A phenylalanine on a helix of Protein frxA, from Thermoplasmata, offers an aromatic surface among charged and polar neighbours. A 94-residue helical minibinder was designed against this site and then varied. All structures and effects described here came from computation, and none was confirmed by experiment.

Target sequence: MQRSRSKTLVITLGNPFMGEDAIGYKIFEMLEGKVKVVHLPDIFRFNNVYEGEENVIFIDAIYSKKIPEGEIIHLKNDEIFYSLRGKCMDAHFLGIGEAIKILREMMDKFPEKIHFIGISCKKFEFGEIRKKVKKETKKAFEKIMEII

Starting binder: MESVFDEEVVDYLLNSLESYVEYMKDSGQSAEEVFHFIKRFLKYLLKSLKSSGSFSEELAEYIFERFIEIAEEVADDYGVDDEEVVEKLKEEFQ

Structure prediction before any mutation:
């Protein structure tokens, strides 16, 4: 079993200065030096960082009234497209699914296995990472390490 | 009940496109490369919307207006004529 090899790329998403979007960057800091990880403020930059890795894990905050704050959502491959669309999630989550589809059409090479890990957050426009979200960030880190 | 849902998804995608276009400019890509990407993005966005069953003329017009604004801003940034670029974008709505 080939875990933690360079065949896996982790992509954390979000603007580190916009409240709970900074959770992705916090996870990037925790993963840096342990796995191949890149933080991107927008998902379309994935086209510029992908080097042919077999597995790619996308990580982002999600904002849903129906999912408890701090809950971790894990979707694989085609689940990303159907689960995001069919779960009454907000436009942010549906937009991620559509963005991945557009990337798949536009890129010369695209990973065979993709994962999406979403961390349920309350939406803030501008704010600081609250110290009490540390537990949720740690749970996400542990989930990521299980997948790798 | 109107499907505000589809406009909100489109807004997410277009905001992401705008962010990526700024990245392309900051990375030193040519105007031609940026406009080519914008045209391809529009093509696949419309394809995705049609296949989803959420396509409407109103949404398509909204998308087109937003793409024209993006293309005009890019043309201004590069100091190139936007009339030809706008005509090429119209081809994707044919």
């Amino acid at each position: 079993m080939q875990r933690s090899r360079s065949k896996t790329l982790v992509i954390t998403l979000g603007n580190p200065f916009m409240g709970e979007d900074a959770i992705g960057y916090k996870i990037f800091e925790m993963l840096e030096g342990k796995v191949k990880v890149v933080h991107l403020p927008d998902i379309f930059r994935f086209n510029n960082v992908y080097e042919g890795e077999e597995n790619v894990i996308f990580i982002d905050a999600i904002y849903s009234k129906k999912i408890p704050e701090g809950e971790i959502i894990h979707l694989k491959n085609d689940e990303i497209f159907y689960s995001l669309r069919g779960k009454c999630m907000d436009a942010h989550f549906l937009g991620i699914g559509e963005a991945i589809k557009i990337l798949r059409e536009m890129m010369d090479k695209f990973p065979e296995k993709i994962h999406f890990i979403g961390i349920s957050c309350k939406k803030f426009e501008f704010g600081e990472i609250r110290k009490k979200v540390k537990k949720e960030t740690k749970k996400a880190f542990e989930k990521i390490m299980e997948i790798i | 009940m109107e499907s505000v849902f589809d406009e909100e998804v489109v807004d997410y995608l277009l905001n992401s496109l705008e962010s990526y276009v700024e990245y392309m400019k900051d990375s030193g890509q040519s105007a031609e490369e940026v406009f080519h990407f914008i045209k391809r993005f529009l093509k696949y966005l419309l394809k995705s919307l049609k296949s989803s069953g959420s396509f409407s003329e109103e949404l398509a017009e909204y998308i087109f207006e937003r793409f024209i604004e993006i293309a005009e801003e890019v043309a201004d940034d590069y100091g190139v004529d936007d009339e030809e670029v706008v005509e090429k974008l119209k081809e994707e709505f044919q």

Substitutions were made only in the binder, and each variant was built on and compared with the working design, the best so far.

## Variant 1: Tyr23Val

Tyr23, on the binder's first helix, lay against target Arg45 and Asn48. Valine was predicted to be strongly detrimental to binding. The variant could not be placed reliably, perhaps because a short, branched side chain cannot cover those polar residues as a ring can.

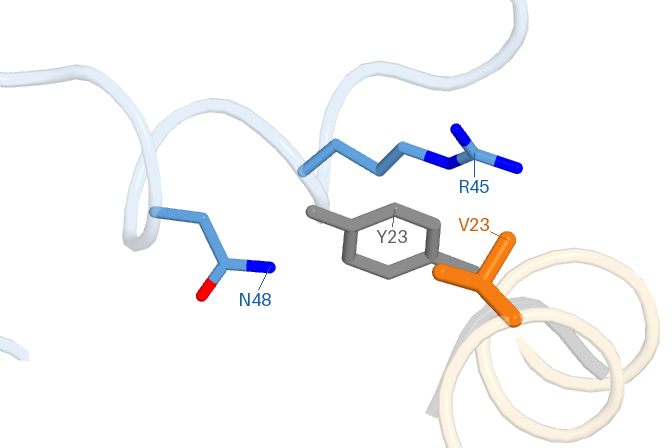
Tyr23Val beside Arg45 and Asn48, with the old side chain gray, the new one orange and target residues blue. The close-ups each come from a single predicted structure, whose polar contacts are dashed; the discussion ignores those that don't recur across predictions.

## Variant 2: Glu8Met

Glu8, early in the first helix, rested on target Ala91. With methionine there, the complex was expected to form less readily. Its arrangement became uncertain, which that modest contact does not explain.

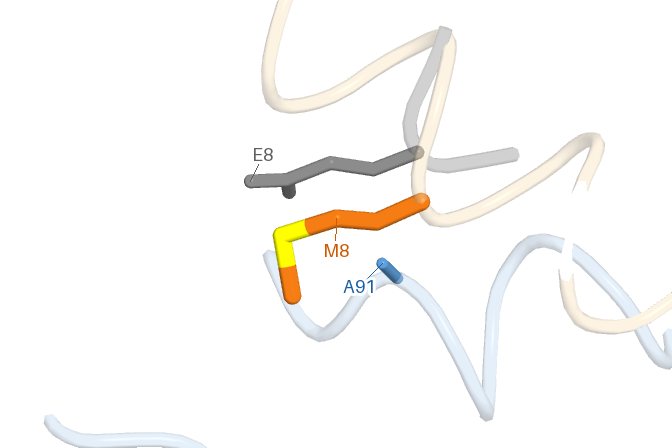
Glu8Met beside target Ala91.

## Variant 3: Tyr12Thr

Tyr12, a turn further along, covered target His92, Gly95 and Ile96. Introducing threonine lowered predicted binding. Only the His92 contact survived, suggesting that a large side chain is needed to reach the surface that glycine leaves open.

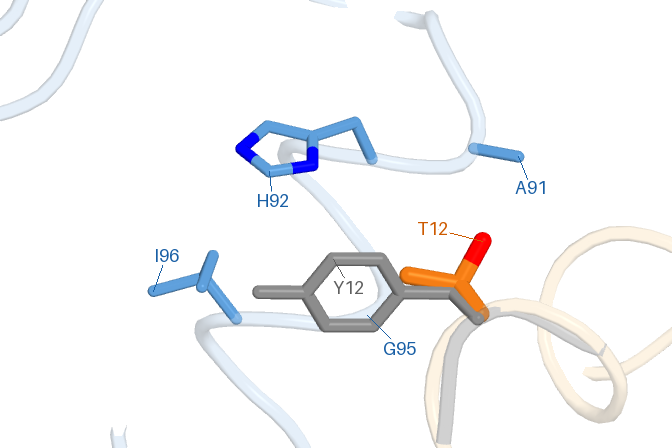
Tyr12Thr with target Ala91, His92, Gly95 and Ile96.

## Variant 4: Glu8Phe, Leu17Phe, Lys47Leu

Glu8 touched target Ala91, Leu17 grazed target Phe44, and Lys47, on the second helix, formed a salt bridge with target Glu105. The set was predicted to be detrimental. Phe8 met target Tyr63 instead, Phe17 added no contact, and Leu47 lost the salt bridge, a plausible but unisolated cost.

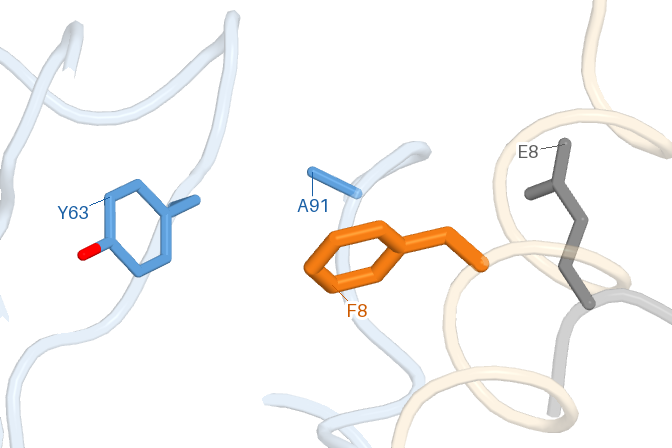
Glu8Phe with target Tyr63 and Ala91.

## Variant 5: Phe37Tyr

Phe37, on the second helix, leaned on target Met106. With tyrosine, the complex was expected to form more readily, and this became the working design. The ring still met Met106, as suits a flexible, nonpolar methionine. No new hydrogen bond appeared, so the contacts leave the gain unexplained.

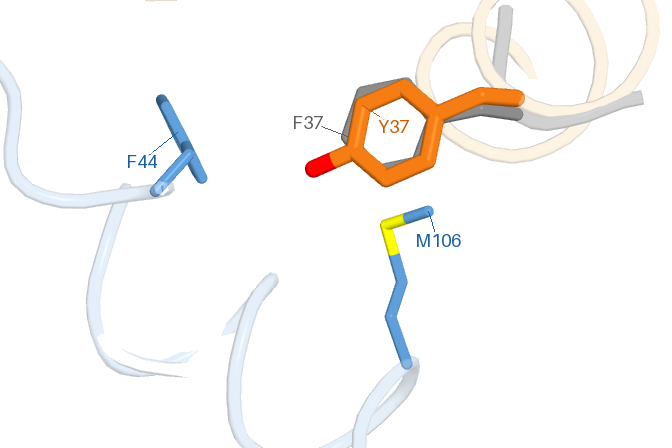
Phe37Tyr with target Phe44 and Met106.

## Variant 6: Leu13Phe, Ser19Ala, Arg40Lys

Leu13 nestled against target Gly95, Glu98 and Ala99. Ser19 hydrogen-bonded to target Asp42, and Arg40 to the backbone of target Met106. Introducing the substitutions sharply lowered predicted binding, and no dependable complex emerged. Crowding at position 13 or the missing serine hydroxyl may have contributed.

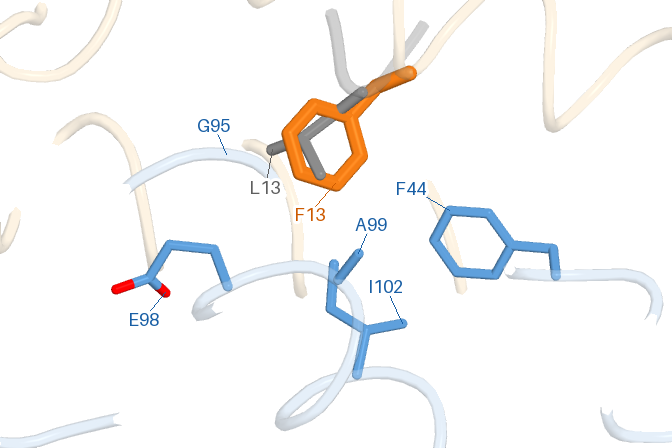
Leu13Phe with target Phe44, Gly95, Glu98, Ala99 and Ile102.

## Variant 7: Val4Ala, Glu8Met, Tyr20Ile

Val4, in the opening loop, brushed target Leu94 and Glu98, and Glu8 met target Ala91. Tyr20 lay against target Phe44, Arg45 and Asn48, hydrogen-bonding to the last. The combination was predicted to be highly detrimental, and left the binder's placement unresolved. Isoleucine offers neither ring nor hydroxyl, although Glu8Met had already been unfavorable alone.

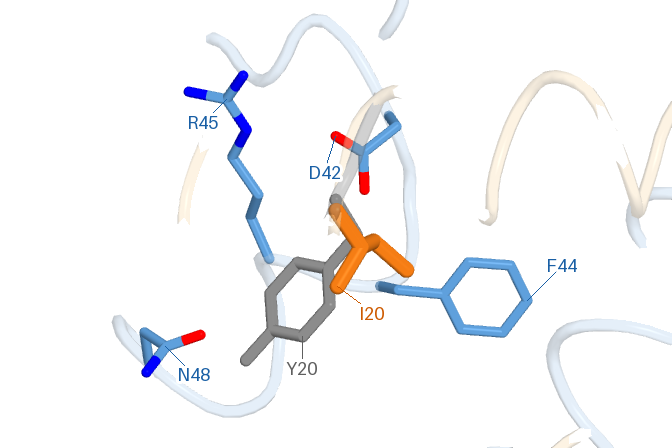
Tyr20Ile, laid onto the earlier design's pose, with target Asp42, Phe44, Arg45 and Asn48.

## Variant 8: Phe41Val, Leu45Gln, Lys47Ala

On the second helix, Phe41 contacted target Phe44 and Ile102, Leu45 also met Ile102, and Lys47 paired with target Glu105. The altered complex was expected to form far less readily. No reliable structure resulted, possibly because smaller or more polar side chains covered the hydrophobic patch poorly.

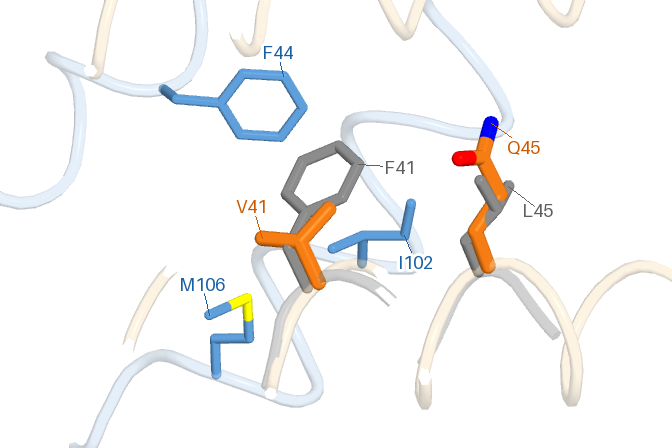
Phe41Val and Leu45Gln, laid onto the earlier design's pose, with target Phe44, Ile102 and Met106.

## Variant 9: Glu8Arg, Val9Ala, Tyr12Asn

Glu8, Val9 and Tyr12 together covered the target helix from Ala91 to Ile96. Replacing them greatly lowered predicted binding. Arg8 and Asn12 only skimmed the surface, and Ala9 kept target Ala91 but lost Leu94. The binder shifted, and Tyr20 and Tyr23 no longer lay against target Asn48, suggesting that this end helps position the whole helix.

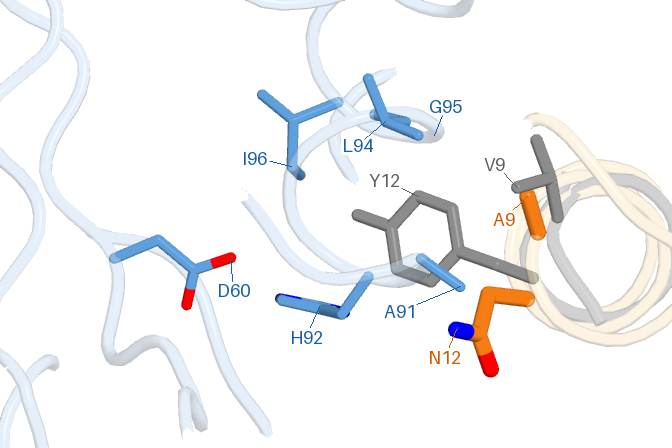
Tyr12Asn and Val9Ala with target Asp60, Ala91, His92, Leu94, Gly95 and Ile96.

## Variant 10: Glu2Arg, Tyr12His, Phe41Arg

Glu2 had no lasting target contact, whereas Tyr12 covered target His92, Gly95 and Ile96, and Phe41 met target Phe44 and Ile102. The set was predicted to be very detrimental. Docking became uncertain, perhaps because arginine brought charge into a nonpolar patch while histidine offered a smaller ring.

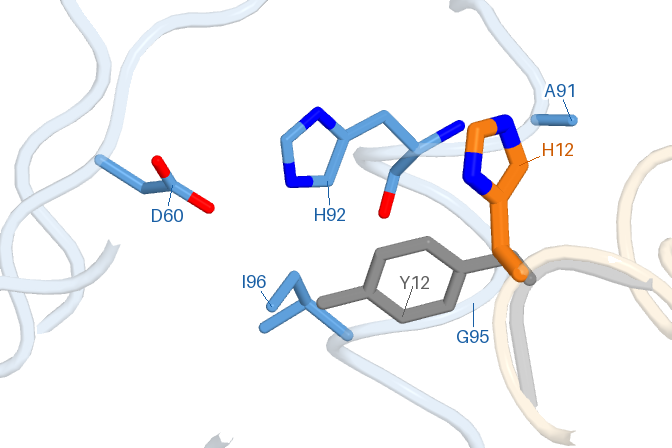
Tyr12His, laid onto the earlier design's pose, with target Asp60, Ala91, His92, Gly95 and Ile96.

## Variant 11: Glu2Asp, Tyr37Leu, Arg40Asn

Glu2 held no steady partner, while Tyr37 and Arg40 both lay against target Met106. After substitution, the complex was expected to form much less readily. It had no trustworthy arrangement, and the shorter side chains may have left the methionine uncovered.

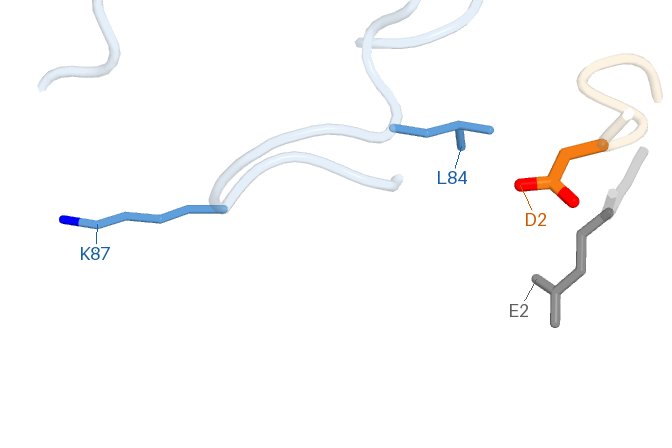
Glu2Asp with target Leu84 and Lys87.

## Variant 12: Tyr20Phe

Tyr20 contacted target Phe44 and Arg45 and hydrogen-bonded to target Asn48. Introducing phenylalanine, which removes only the hydroxyl, steeply lowered predicted binding. The ring kept Phe44 and Arg45 but lost Asn48, and the binder moved. The hydrogen bond therefore probably fixed the helix in place.

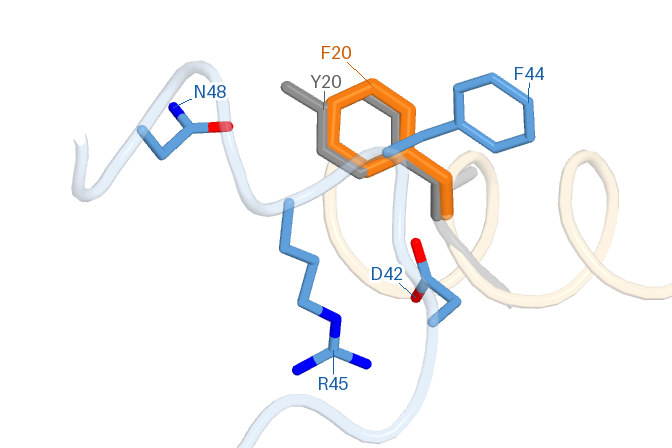
Tyr20Phe with target Asp42, Phe44, Arg45 and Asn48.

## Variant 13: Ser19Gln, Tyr37Gly, Tyr44Asn

Ser19 hydrogen-bonded to target Asp42, Tyr37 touched target Met106, and Tyr44 spanned target Ile102, Glu105 and Met106. The changes were predicted to be severely detrimental, and no clear binding mode remained. Losing both rings probably stripped nonpolar cover, and glycine may also have loosened the second helix.

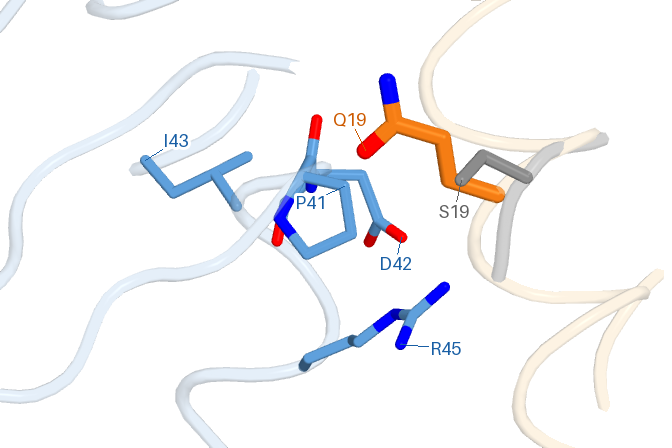
Ser19Gln, laid onto the earlier design's pose, with target Pro41, Asp42, Ile43 and Arg45.

## Variant 14: Arg40Lys, Ser48Leu, Asp77Phe

Arg40 hydrogen-bonded to the backbone of target Met106, and Ser48 to target Glu98. Asp77, on the third helix, made no persistent target contact. With these substitutions the complex was expected to form more readily, and the variant became the working design.

Both hydrogen bonds disappeared, but Lys40 still touched Met106, and Leu48 settled against target Lys101 and Ile102. Phe77 stayed off the interface, while Ser19 gained hydrogen bonds to target Arg45. Leucine may have extended the hydrophobic patch, though no substitution was tested alone.

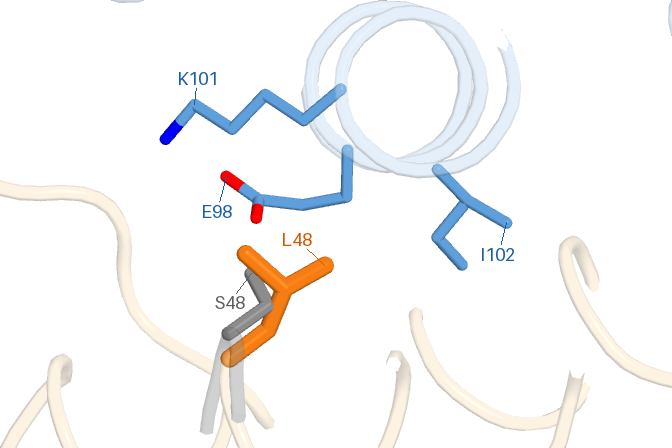
Ser48Leu with target Glu98, Lys101 and Ile102.

## Variant 15: Val4Ile, Asp11Asn, Lys90Leu

Val4 grazed target Leu94, while Asp11 and Lys90, on the first and fourth helices, had no stable target partners. Introducing the substitutions markedly lowered predicted binding. Their own contacts were unchanged and do not explain this, but the binder shifted and Ser19 lost its backbone hydrogen bond with target Arg45.

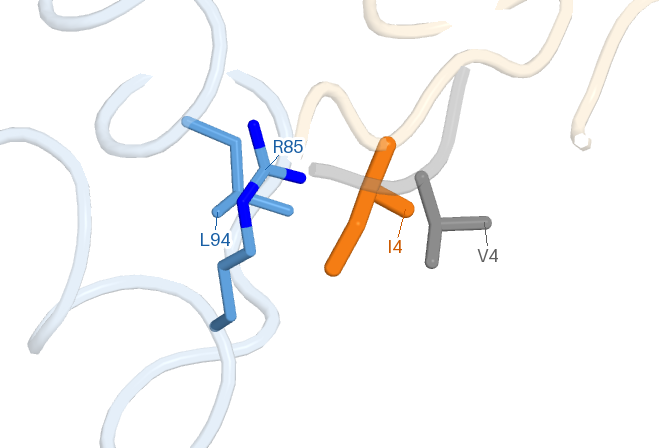
Val4Ile with target Arg85 and Leu94.

## What the target asked of a binder

Variant 14 was the best overall, carrying Phe37Tyr, Arg40Lys, Ser48Leu and Asp77Phe. Its interface was modelled confidently, and its predicted binding far exceeded that of the starting design.

Final binder: MESVFDEEVVDYLLNSLESYVEYMKDSGQSAEEVFHYIKKFLKYLLKLLKSSGSFSEELAEYIFERFIEIAEEVADFYGVDDEEVVEKLKEEFQ

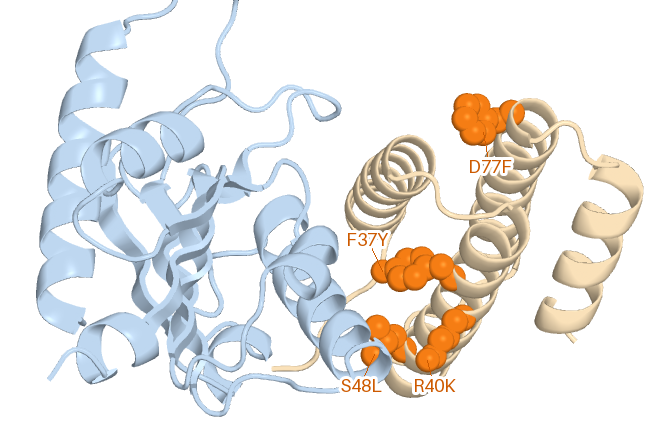
The final complex, with the target pale blue, the binder pale orange and side chains differing from the start as orange spheres.

On the binder's first helix, the predictions favored tyrosines: Tyr12 over target Gly95, Tyr20 with its hydroxyl available to target Asn48, and Tyr23 against target Arg45. Nonpolar Val9 and Leu13 and the hydrogen-bonding Ser19 supported them, although these were changed only in combinations.

On the second helix, the predictions favored broad, largely nonpolar cover of target Phe44, Ile102 and Met106 by Tyr37, Phe41, Tyr44 and Leu48, with only Tyr37 tested singly. They disfavored shrinking the interface rings, removing the Tyr20 hydroxyl, replacing Glu8 with methionine, and combinations that put polar or charged side chains into the hydrophobic patch.